# Fitting a nanobody to a charged, helical surface

How do we cover hydrophobic side chains when charged ones lie right beside them? Packing pushes water away, yet a charge stripped of water needs a partner. That is the problem at this largely helical site on a guanylate cyclase domain-containing protein from unclassified Elusimicrobiota.

Here is the target: MRKKTGGMTTKQFFGLVRGRNARNAAAVDARINKACGAELTVVSCDSSGFSRKTHEHGIIEFMDNMVKCHDALEKIVARHDGITLSDKADNLMLTFAEPLKAAACCIEMHRWLKRRNRSVPERKKYNICVGIHHGPLLRFADDAYGPAVNVAFKLGEDVAGKDDLMITGQVNEIIKKKFRTDYSRHVTIGGVTFDVYKVKYR

And here is our starting nanobody: EVQLVESGGGLVQPGGSLTLSCAASGSIWFPYSMAWYRQAPGKKRELVAGIVYVGDAIYADSVKGRFTISRDNAKNSVYLQMNSLRAEDTAVYYCAVQGSLLNDPDHWGQGTLVTVSS

Every structure and binding outcome here is a prediction, with no measurement behind it. Numbering runs sequentially along each chain, not by an antibody scheme. All substitutions are in the binder, and we compare each mutant with the baseline, the best design so far.

## 1. V52Q

We begin in CDR2 with V52Q, which is predicted to be strongly deleterious. The valine rests against target R79 and H80, whereas the glutamine mutant cannot be placed with confidence. A longer, polar side chain may fit poorly here, and we keep valine.

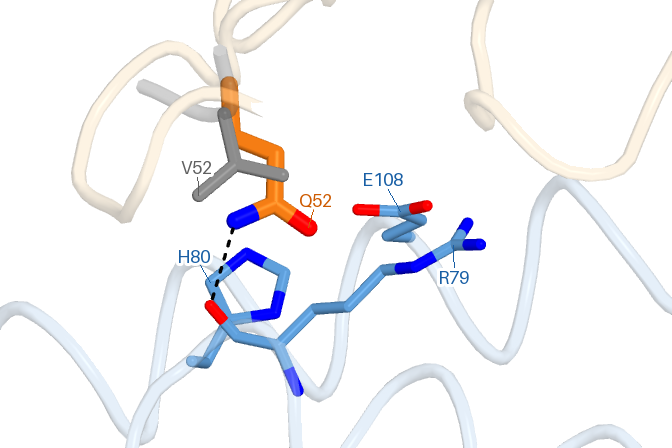
V52Q near target R79, H80 and E108, with the old side chain gray, the new one orange and target residues blue. In every panel, a dashed line is a polar contact in that particular model; only those that persist from model to model count as bonds in the text.

## 2. V54E

V54E, also in CDR2, is much less likely to bind, by the model. Valine lies against target L100 and K101, and with glutamate no reliable complex emerges. Putting a charge against the leucine probably costs more than the lysine can repay.

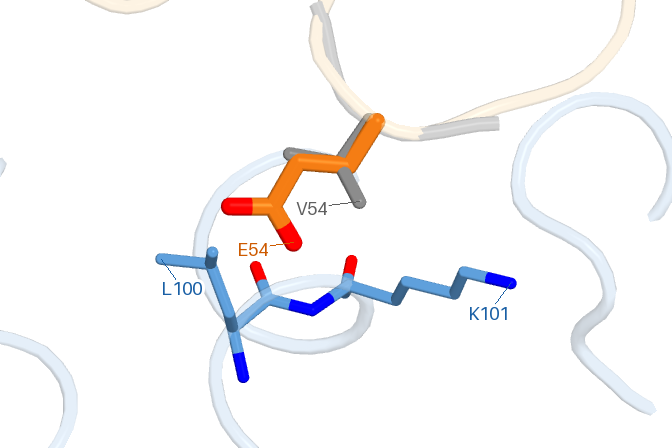
V54E laid onto the earlier pose, beside target L100 and K101.

## 3. L102D

In CDR3, L102D is predicted to be beneficial. Leucine touches target A72, I76 and W112; aspartate instead lies against target R115 and forms a salt bridge with R118. An acid seems to suit this arginine-rich area, even at the price of hydrophobic contact. This mutant becomes the baseline.

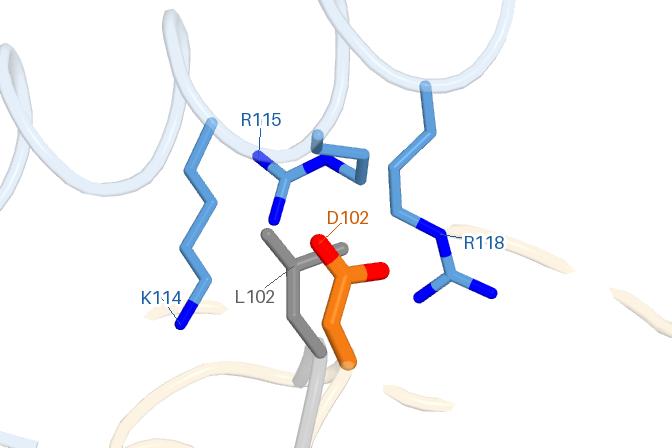
L102D near target K114, R115 and R118, with the old binder laid onto the new pose.

## 4. D56K/S100D

The pair D56K/S100D is expected to give a stronger binder. In CDR2, aspartate's salt bridge to target R79 gives way to lysine's bridge to target D81. The lysine also packs against both and shares a backbone hydrogen bond with R79.

In CDR3, position 100 leaves target R111 and a backbone bond with R202 to lie against E108 and W112, while binder G99 gains a backbone bond to R111. We carry both substitutions forward, though this comparison cannot divide the credit.

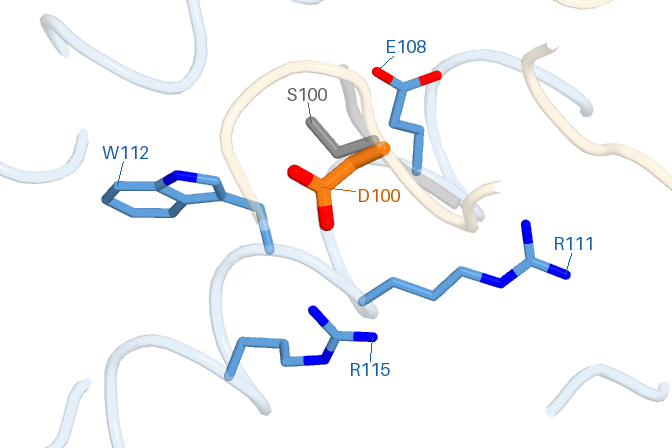
S100D near target E108, R111, W112 and R115, with the old binder laid onto the new pose.

## 5. W29D

With W29D in CDR1, the model rates binding as more likely. Tryptophan spreads across target R180, K200, Y201 and R202. Aspartate keeps only R202 but forms a salt bridge with it. Binder F30 now reaches target K178 and makes a backbone bond to R111, as binder G99 loses its own. Charge may suit this basic patch better than bulk, and D29 joins the baseline.

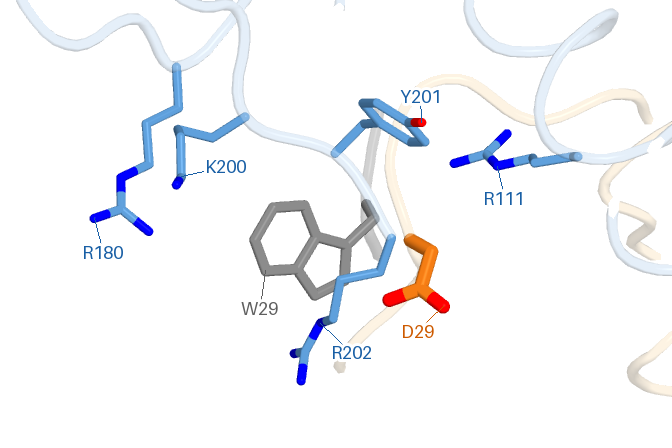
W29D among target R111, R180, K200, Y201 and R202.

## 6. D29T/S33H

D29T/S33H, both in CDR1, is expected to be a much weaker binder. Threonine still touches target R202, without the salt bridge. Histidine packs against and hydrogen-bonds to target E108, which serine only grazes, and binder G99 and L101 gain backbone bonds to the target. The lost charge or the added bulk could be responsible; we keep neither substitution.

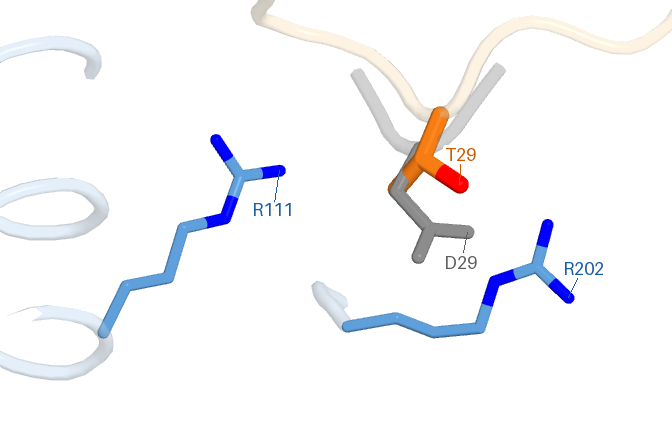
D29T beside target R111 and R202.

## 7. N103E

The prediction for N103E in CDR3 is strongly deleterious. Asparagine lies against target R115, so an acid looks like a natural partner, yet the mutant has no dependable placement. The contacts do not tell us why.

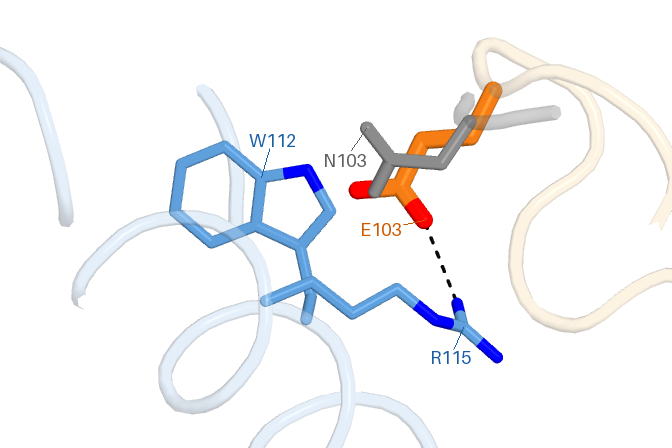
N103E beside target W112 and R115.

## 8. V52T

V52T makes binding far less likely, by the model. Threonine is about the size of valine, but no convincing complex replaces valine's packing against target R79 and H80. Taken with glutamine, this suggests that the position dislikes polarity.

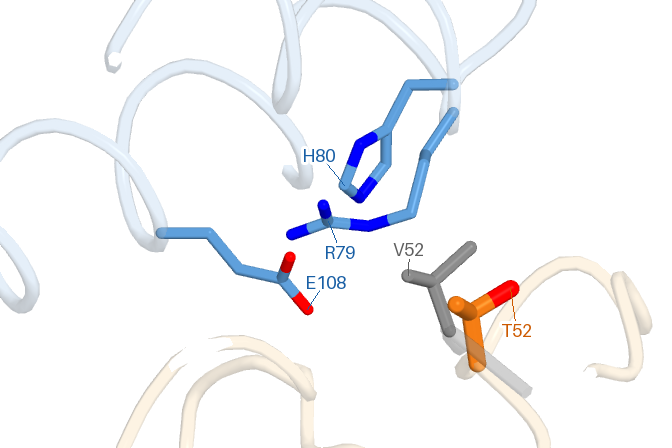
V52T near target R79, H80 and E108.

## 9. Y32R/S33M

Next comes Y32R/S33M in CDR1, predicted to be highly deleterious. In the baseline, Y32 has no lasting target contact and S33 only brushes target E108, yet the mutant's docking is uncertain. These residues may support the loop's shape, but we cannot separate their effects.

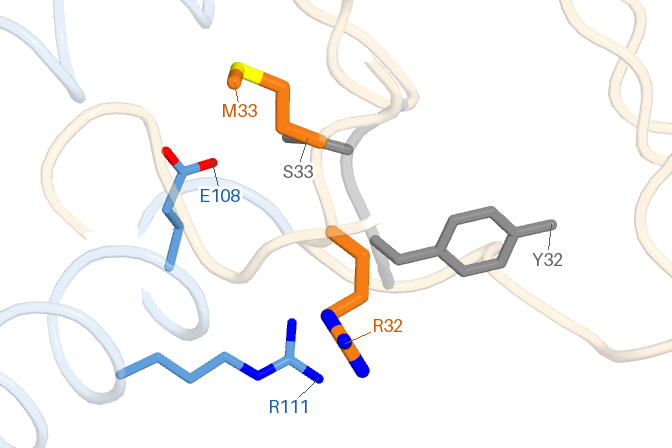
Y32R/S33M laid onto the earlier pose, near target E108 and R111.

## 10. D102K

From D102K we expect a much weaker binder. In the current baseline, this CDR3 aspartate pairs with target R79, and the lysine mutant yields no trustworthy arrangement. Repulsion among the target's arginines is plausible, and fits the predicted order of aspartate, then leucine, then lysine.

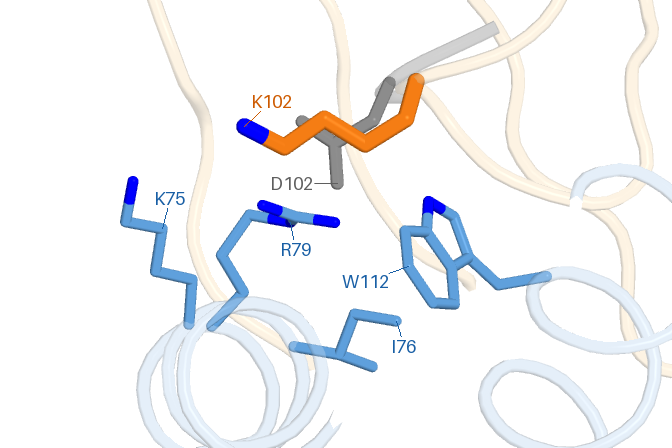
D102K near target K75, I76, R79 and W112.

## 11. L101V

L101V in CDR3 is predicted to be strongly deleterious. Both side chains touch target R79, and the mutant adds backbone bonds from position 101 to target E108 and from G99 to target R111. However, binder D100 now sits close to the like charge of E108. That repulsion, or valine's shorter reach, may outweigh the gains.

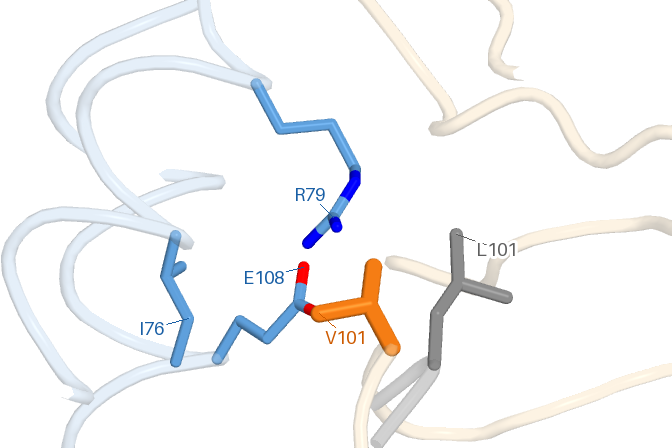
L101V near target I76, R79 and E108.

## 12. N103D

By the model, N103D is much less likely to bind. Aspartate adds a salt bridge to the existing contact with target R115, but binder F30, I58 and D100 lose their packing against target F179, R79 and W112, respectively. D100 also approaches the negative charge of target E108. A local ion pair apparently cannot pay for a poorer overall fit, so asparagine stays.

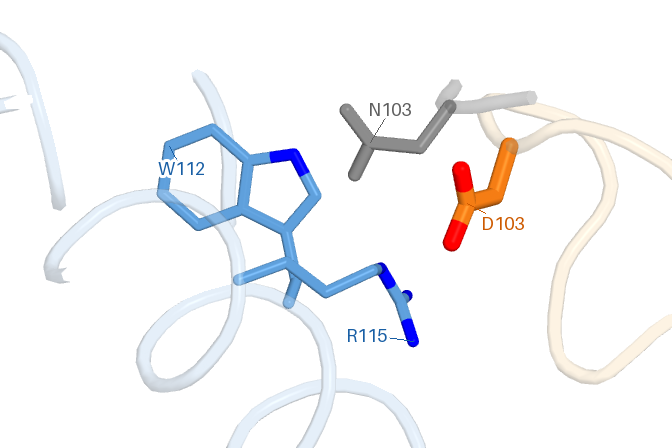
N103D beside target W112 and R115.

## 13. P31F

P31F in CDR1 is expected to bind far more weakly. Proline nestles against target A104, I107 and F179, with a backbone bond to R111. With phenylalanine, the model cannot settle on a complex. The larger ring may not fit, or the loop may need proline's rigidity.

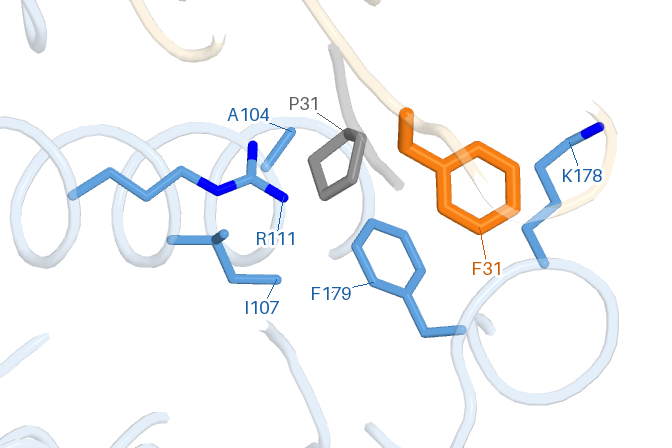
P31F laid onto the earlier pose, among target A104, I107, R111, K178 and F179.

## 14. D104Q

D104Q in CDR3 is predicted to be neutral. Both residues hydrogen-bond to target R115 through the backbone, which probably explains why the exchange matters little. The baseline keeps aspartate.

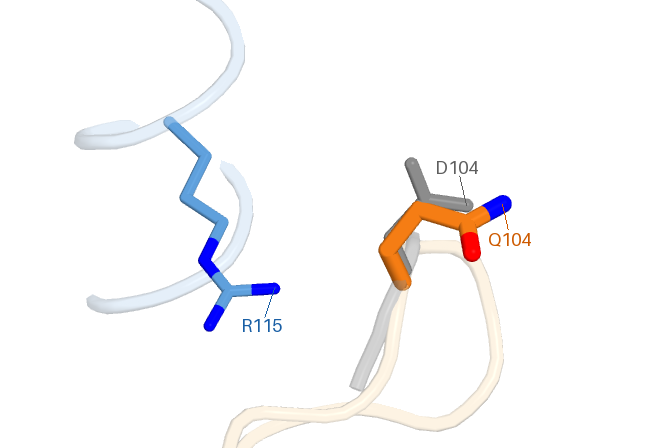
D104Q beside target R115.

## 15. L101I

For L101I the prediction is deleterious, though less so than for valine. Contact with target R79 persists, and the same backbone bonds to target E108 and R111 appear. Isoleucine and valine both branch next to the backbone, a shape this loop may accommodate poorly. Leucine stays.

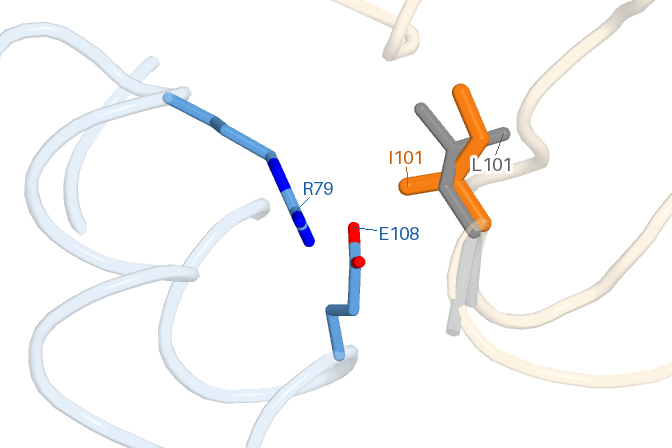
L101I beside target R79 and E108.

## 16. D100S

D100S, restoring the starting residue, is predicted to be beneficial. Aspartate lies against target E108 and W112; serine touches E108 and hydrogen-bonds to it, and binder L101 adds a backbone bond to the same glutamate. A hydroxyl is presumably a better neighbor for an acid than another acid is. This becomes the baseline, and it suggests that D56K drives the gain in mutant 4.

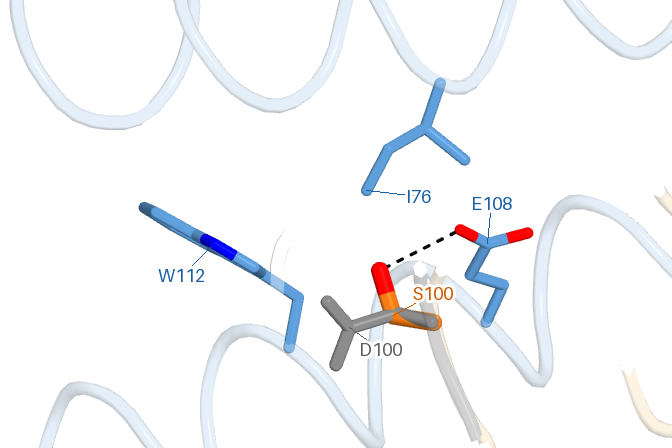
D100S near target I76, E108 and W112.

## 17. G99R/D104E

G99R/D104E in CDR3 is expected to be a far weaker binder. Glycine only skims target E108 and R111, and D104 has its backbone bond to target R115; the mutant finds no credible binding position. Since position 104 tolerates glutamine, we might suspect arginine crowding R111, but neither substitution is tested alone. The baseline stands.

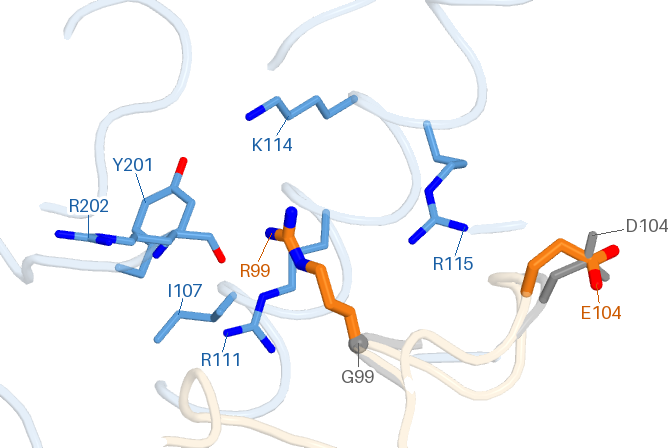
G99R/D104E laid onto the earlier pose, near target I107, R111, K114, R115, Y201 and R202.

## What this target wants

The best design overall is mutant 16, which differs from the start by W29D/D56K/L102D. It is predicted to be a much stronger binder than the start, with a confidently modelled interface.

Its sequence is: EVQLVESGGGLVQPGGSLTLSCAASGSIDFPYSMAWYRQAPGKKRELVAGIVYVGKAIYADSVKGRFTISRDNAKNSVYLQMNSLRAEDTAVYYCAVQGSLDNDPDHWGQGTLVTVSS

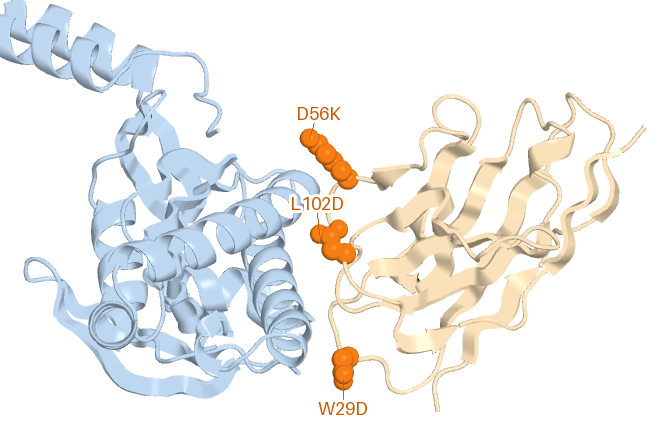
The final complex, with the target pale blue, the binder pale orange and side chains that differ from the start as orange spheres.

The predictions favor compact nonpolar side chains on the helices: binder P31 against target A104, I107 and F179, V52 against target R79 and H80, and V54 against target L100 and K101. Binder F30 and I58 add packing, and position 101 prefers leucine.

Around these, they favor carefully placed charges: binder D29 by target R202, K56 with target D81, and D102 with target R79. Binder D106 pairs with target R115, though no mutant tests it. Neutral polar residues do best at binder S100, facing target E108, and N103, facing target R115, while position 104 accepts aspartate or glutamine.

By the model, we should avoid polar residues at binder position 52, acids at 54, 100 and 103, a large ring at 31, beta-branching at 101 and lysine at 102. An added salt bridge or hydrogen bond is no guarantee of a better prediction, so always check the rest of the interface.